# Designing an antibody against the iron donor protein CyaY

A protein surface crowded with aspartate and glutamate is awkward to bind. Carboxylates hold water tightly, and a partner that covers them has to make up for the water it displaces. That is the problem posed by this site on the iron donor protein CyaY from Bryobacterales.

Target sequence: MLTDQEFQQRVDQTLETVFAKLAGASDDYDFDVDMNNGALTVEFEEPRERFVVSPNSPVKQIWVSAHVQSYKFDWKPEADAFVLPDSGQTLEDLMVSAIQKRIPDFHL

Starting antibody Fv: VH: EVQLVESGGGLVQPGRSLRLSCAASGFTTHLRQMNWVRQAPGKGLEWVSGINKDSTRISYADSVQGRFTISRDNGKNSLYLQMNSLRAEDTALYFCAKGRLIGLPNIYFSVWGQGTMVTVSS VL: QSELTQPRSVSGSPGQSVTISCTGSSSNIGAGAVVHWYQQHPGKAPKLLISGDDKRASGVPDRFSGSKSGNTASLTISGLQAEDEADYYCQSWDSSSNAYVFGTGTDVTVL

Predicted complex (target, then binder):
Amino acid sequence: MLTDQEFQQRVDQTLETVFAKLAGASDDYDFDVDMNNGALTVEFEEPRERFVVSPNSPVKQIWVSAHVQSYKFDWKPEADAFVLPDSGQTLEDLMVSAIQKRIPDFHL
Amino acid sequence: EVQLVESGGGLVQPGRSLRLSCAASGFTTHLRQMNWVRQAPGKGLEWVSGINKDSTRISYADSVQGRFTISRDNGKNSLYLQMNSLRAEDTALYFCAKGRLIGLPNIYFSVWGQGTMVTVSS
Amino acid sequence: QSELTQPRSVSGSPGQSVTISCTGSSSNIGAGAVVHWYQQHPGKAPKLLISGDDKRASGVPDRFSGSKSGNTASLTISGLQAEDEADYYCQSWDSSSNAYVFGTGTDVTVL
Repeated sequence: MLTDQEFQQRVDQTLETVFAKLAGASDDYDFDVDMNNGALTVEFEEPRERFVVSPNSPVKQIWVSAHVQSYKFDWKPEADAFVLPDSGQTLEDLMVSAIQKRIPDFHL
Repeated sequence: EVQLVESGGGLVQPGRSLRLSCAASGFTTHLRQMNWVRQAPGKGLEWVSGINKDSTRISYADSVQGRFTISRDNGKNSLYLQMNSLRAEDTALYFCAKGRLIGLPNIYFSVWGQGTMVTVSS
Repeated sequence: QSELTQPRSVSGSPGQSVTISCTGSSSNIGAGAVVHWYQQHPGKAPKLLISGDDKRASGVPDRFSGSKSGNTASLTISGLQAEDEADYYCQSWDSSSNAYVFGTGTDVTVL
């Protein structure tokens, strides 16, 4: 069980790492990425679409809204990562696949 | 969406210089890759030059390398083309075009201006 | 010269289908570079029709479709209408010249 402090530390590191990778990629691919108030957003124009990554401290999860779906990541100590319980995908894995639906050739 | 308006075209003699401007308006927060594309009278389209958002990646067609300089001022939402040592073959309608990045180098031109005419003649 | 080759002209009667080819080389379409299509009416700026080989731009009728195979991209106009009379250009990236390249252009005539 993560404490509130342990959860926040792992969220911050996870989001900062994914943000840095996506920010670097936005030089080569047409999307915007931003970090505000602990939430990470990815935005596309034409058609407009927005993905949101935010922590949910009461349930100790990272939540992602993308393509009219919601994804909830749990901390998995043996993976040292937040993962989707059903697939084992990390936050980075999901964000890459979500962006690929808009930009098929997208790669980090 | 963004709207683009070119200006600065005209009639000039060979060897002279001309500076083109492109003013962007509307949703300018999404301007990334910007380009100049030209079309000689009765001819097809030719890409001339491109510049990325922070001016760290600039490229030119071989036909204009060393004579033309692309630049931008993001504070004014403006794109420029300084054209030096003009030649008769530079005679064309010059379009400003917004690029959409789908994985560099793959870009398409999503928004075009109306063009400004440059005529280089003795 | 790294141009994409298009037929000089194609023609059809109203309601027919026409297909415009765009043939590149191993330094552009043959290397997997995507192809985009533009329509240009006389005296007007080009307008995007198709991006990323087969994706219609906003507001473009579904009678316009794009495809690509090998070194060749194709634009098909089904149910040809009078307003489709225009010039059409393909565009891609060419690695040998490090430049964006347009096709030679195709004049579509509606008989």

All structures and binding effects here are model predictions, and none is an experimental finding. Residues are numbered sequentially along each chain, without an antibody numbering scheme. Each mutant is made from and compared with the parent, meaning the best design so far.

1. Heavy-chain G103R gets a predicted verdict of detrimental. The change puts a long, positive side chain in place of a glycine in CDR-H3, the third heavy-chain binding loop. Neither the starting design nor this mutant settles into a reliable position on CyaY, so contacts cannot explain the result. Glycine stays.

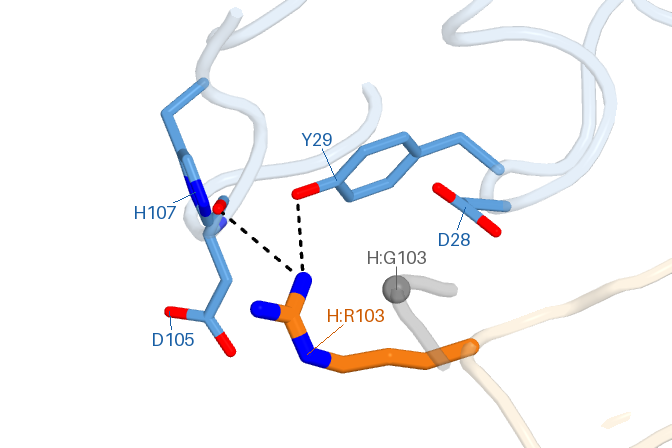
Heavy-chain G103R near target D28, Y29, D105 and H107, with the old residue in gray, the new one in orange and target residues in blue. These views use one predicted model apiece and draw its polar contacts as dashes; the description keeps to bonds found in a majority of the models.

2. Heavy-chain R32A behaves in the model as a compromised binder. Alanine strips both charge and reach from this CDR-H1 position. Either might matter, but the docking is too uncertain to identify a lost contact, and the change is dropped.

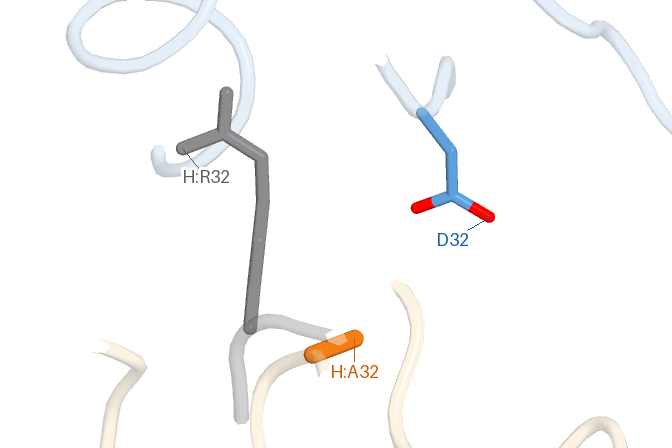
Heavy-chain R32A beside target D32, with the old binder laid onto the new pose.

3. Heavy-chain G103D+L104Q is expected to leave the antibody less able to bind CyaY. CDR-H3 gains an acid and trades a leucine for a polar amide. Repulsion from the acidic target is plausible, but there is no dependable complex to inspect, and the two effects cannot be separated. The parent stands.

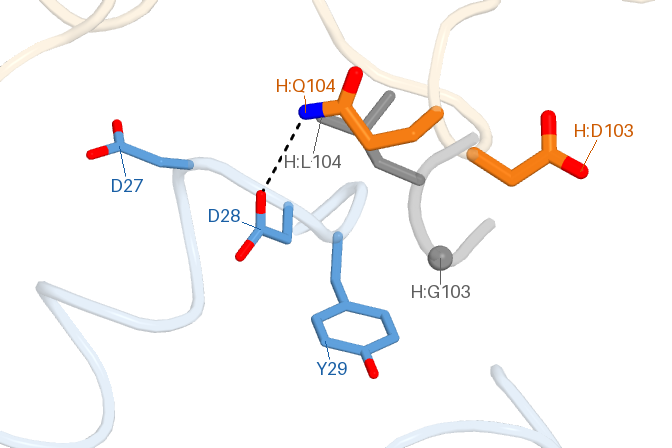
Heavy-chain G103D+L104Q with target D27, D28 and Y29.

4. Heavy-chain R32Y comes in as a predicted regression from the parent and is set aside. Its placement on CyaY is unresolved. Since both a large aromatic ring and a small alanine fall short of arginine, positive charge may be what this position needs.

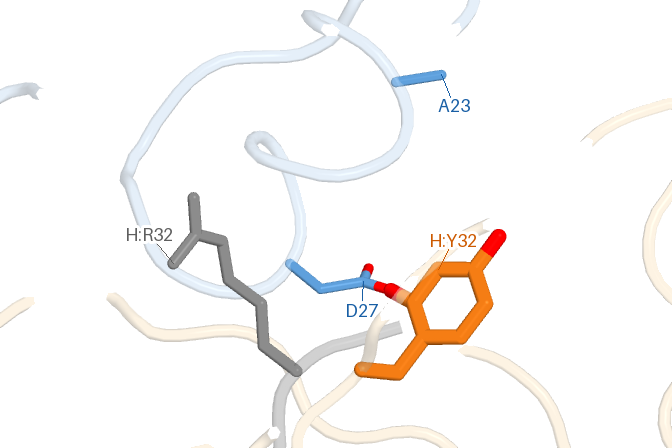
Heavy-chain R32Y near target A23 and D27, with the old binder overlaid on the new pose.

5. Heavy-chain G103E + light-chain S58A renders the modelled antibody less sticky toward CyaY. One change adds an acid to CDR-H3 and the other removes a hydroxyl from CDR-L2. No trustworthy contacts are available to divide the blame, though every mutant replacing heavy-chain G103 so far ranks lower. Neither change is kept.

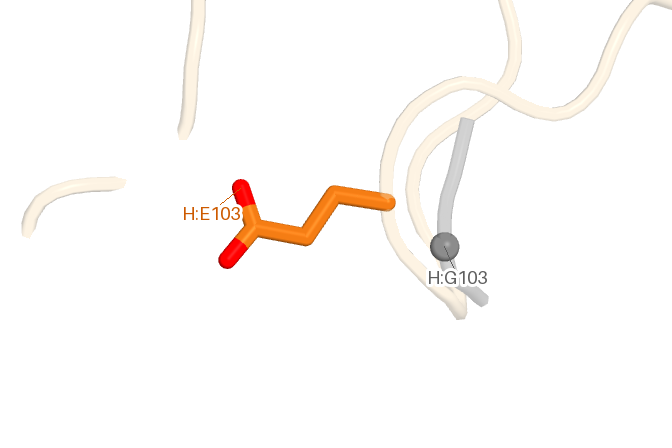
Heavy-chain G103E, with the old binder overlaid on the new pose and no target residue close enough to draw.

6. Heavy-chain R100T is computed to be beneficial. The antibody now takes a well-defined position, with the new CDR-H3 threonine resting against target D30. Removing an arginine beside an acid may seem backward, but a charge needs suitable geometry to help, and threonine probably fits this spot more easily. This mutant becomes the parent.

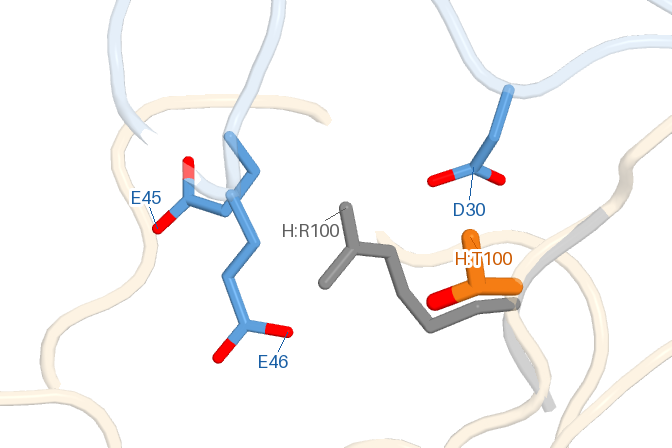
Heavy-chain R100T with target D30, E45 and E46.

7. Heavy-chain L101Y behaves as a badly compromised binder in the prediction. The parent's leucine lies against target D28, Y29 and D30, and its backbone hydrogen-bonds to that of D30. With tyrosine, the complex no longer has a clear arrangement. The longer, rigid ring may keep CDR-H3 from seating, and leucine stays.

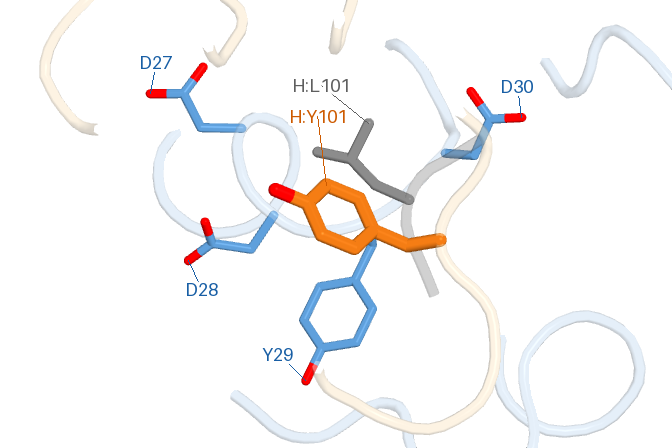
Heavy-chain L101Y alongside target D27, D28, Y29 and D30.

8. Heavy-chain H30S+R32K is predicted to leave the antibody far better able to bind. In CDR-H1, serine keeps histidine's backbone and side-chain hydrogen bonds to target D32 while giving up its packing there. Lysine preserves arginine's salt bridge to target D32, contact with D30 and hydrogen bond to the F31 backbone. It stops leaning on target F31 and adds a bond to the S26 backbone. Elsewhere, heavy-chain T29 meets target F44, and light-chain K55 meets target P104. Slimmer side chains may let the loop settle more snugly, though neither change can take the credit alone. Both carry forward.

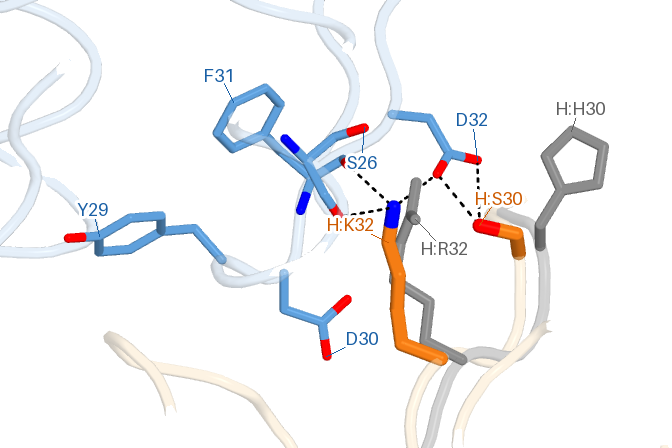
Heavy-chain H30S+R32K with target S26, Y29, D30, F31 and D32.

9. Heavy-chain L104R registers as a computed improvement on the parent. Leucine at this CDR-H3 position touches target D28 and shares a backbone-to-backbone hydrogen bond with it. Arginine retains both interactions and adds a salt bridge to the same aspartate, which is the likely source of the gain. The change joins the parent.

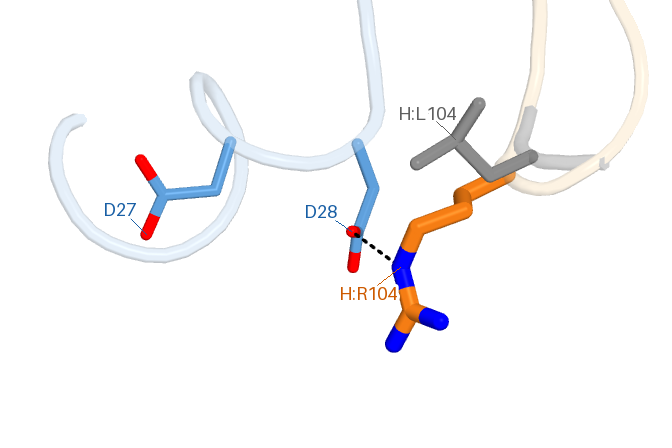
Heavy-chain L104R next to target D27 and D28.

10. Heavy-chain G26Y makes the antibody much less sticky in the model. The CDR-H1 glycine hydrogen-bonds to target R48 through its backbone, whereas tyrosine finds no lasting contact. Heavy-chain F27 loses its packing against target E45, and heavy-chain T28 loses its backbone bond to E45 and a bond to R48. Heavy-chain K32 does gain a bond to the target Y29 backbone. Glycine probably permits a loop shape that tyrosine disfavors, and it is retained.

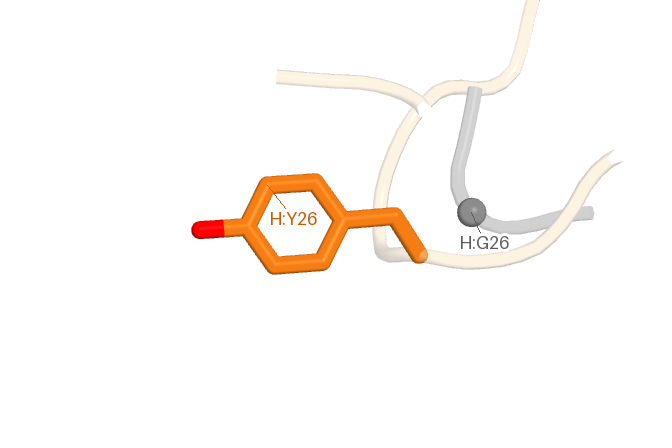
Heavy-chain G26Y, with no target residue near enough to be shown.

11. Heavy-chain K32R+T100N is a large predicted step back from the parent. Arginine exchanges lysine's bonds to the target S26 and F31 backbones for one to Y29, touches F31 and E45, and forms salt bridges with both D30 and D32. Heavy-chain K53 also pairs with target D32. However, asparagine only grazes target D30, heavy-chain G26 and T28 lose their bonds to target R48, and heavy-chain F27 leaves target E45. The extra salt bridges apparently cannot offset those losses. Either change could be responsible, and both are dropped.

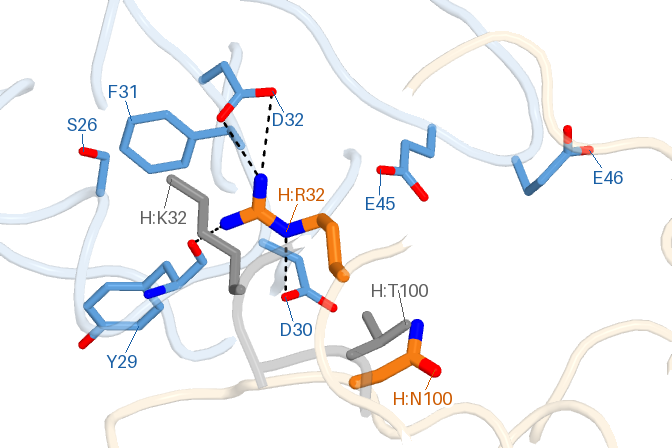
Heavy-chain K32R+T100N among target S26, Y29, D30, F31, D32, E45 and E46.

12. Heavy-chain F27H+V111K draws a computed verdict of strongly detrimental. Histidine keeps phenylalanine's contact with target E45, adds a hydrogen bond to it and touches R48, while heavy-chain S30 also reaches E45. But heavy-chain G26 loses its bond to target R48, and heavy-chain T28 its bonds to target E45. In CDR-H3, valine only brushes target E46, and lysine finds no steady partner. The disturbed CDR-H1 network is a likely cause, although the changes are not tested separately. The parent stays.

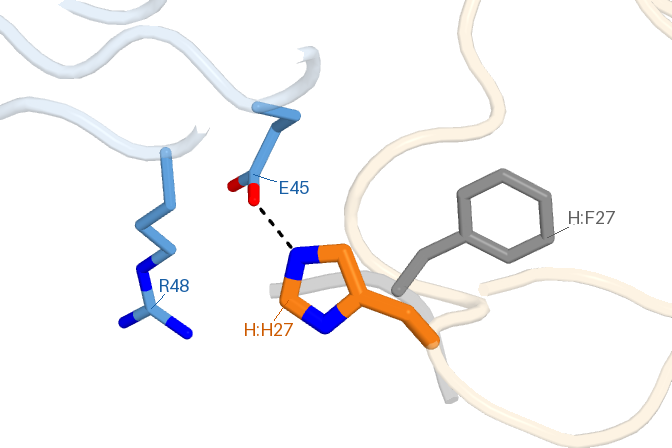
Heavy-chain F27H with target E45 and R48.

13. Heavy-chain T100Y behaves in the model as roughly equivalent to the parent. Tyrosine sits against target D30, as threonine does, and extends to target I103. Heavy-chain V2 gains contact with target E45, and heavy-chain L101 gains a backbone hydrogen bond to target D30. These additions bring no clear benefit, for reasons the contacts do not reveal. Room for a ring here suggests that size alone was not arginine's problem. Threonine remains.

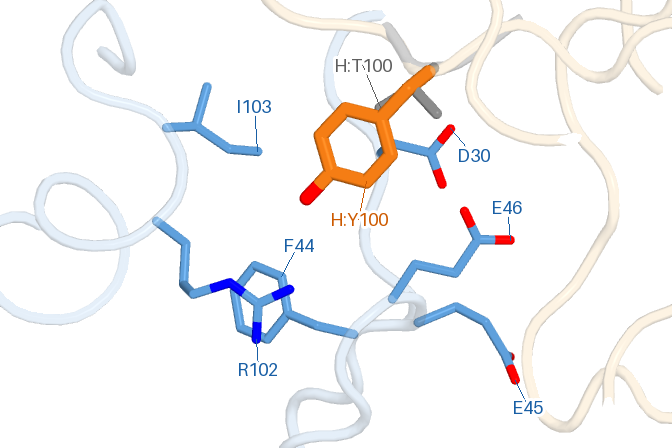
Heavy-chain T100Y with target D30, F44, E45, E46, R102 and I103.

14. Heavy-chain F27Y is expected to leave the antibody far less able to bind. Tyrosine still lies against target E45 and now also touches and hydrogen-bonds to R48, while heavy-chain S30 picks up contact with E45. As in the histidine mutant, heavy-chain G26 loses its bond to target R48, and heavy-chain T28 its bonds to target E45. One added hydroxyl seems enough to displace a more valuable network, and phenylalanine is kept.

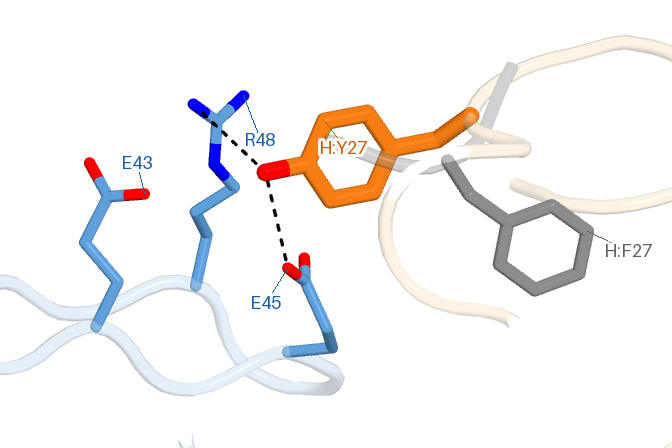
Heavy-chain F27Y near target E43, E45 and R48.

The best design in the series is mutant 9, which carries heavy-chain H30S+R32K+R100T+L104R and an unchanged light chain. It is predicted to bind far better than the start, with a confidently modelled interface.

Final sequence: VH: EVQLVESGGGLVQPGRSLRLSCAASGFTTSLKQMNWVRQAPGKGLEWVSGINKDSTRISYADSVQGRFTISRDNGKNSLYLQMNSLRAEDTALYFCAKGTLIGRPNIYFSVWGQGTMVTVSS VL: QSELTQPRSVSGSPGQSVTISCTGSSSNIGAGAVVHWYQQHPGKAPKLLISGDDKRASGVPDRFSGSKSGNTASLTISGLQAEDEADYYCQSWDSSSNAYVFGTGTDVTVL

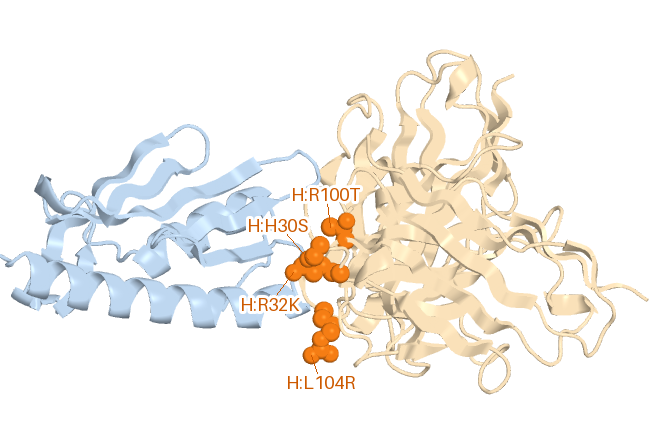
The whole final complex, with CyaY in pale blue, the antibody in pale orange and side chains that differ from the start as orange spheres.

What this target wants, according to the predictions, is close hydrogen bonding from CDR-H1 and CDR-H3, much of it through the backbone. In CDR-H1, heavy-chain G26, F27, T28 and T29 together hold target E43, F44, E45 and R48. The favored pattern is glycine, then a nonpolar aromatic ring, then small hydroxyl-bearing residues. Heavy-chain S30 and K32, favored as a pair, meet target D32 with a small polar side chain and a flexible positive one.

In CDR-H3, the predictions favor threonine or tyrosine at heavy-chain position 100, leucine at 101 against target D28 to D30, and glycine at 103, whose backbone bonds to that of target D28. Positive charge belongs where it can reach a specific acid, as heavy-chain R104 does with target D28. Heavy-chain K98 likewise pairs with target D30, and heavy-chain S110 hydrogen-bonds to target E46, though neither is varied here.

The predictions disfavor replacing the glycines at heavy-chain 26 and 103, putting tyrosine at 101, removing the charge at 32 or making the ring at 27 polar. Even on this acidic surface, added positive charge is no guarantee of a gain, and new side-chain contacts look like a poor trade when they cost the hydrogen bonds to target E45 and R48.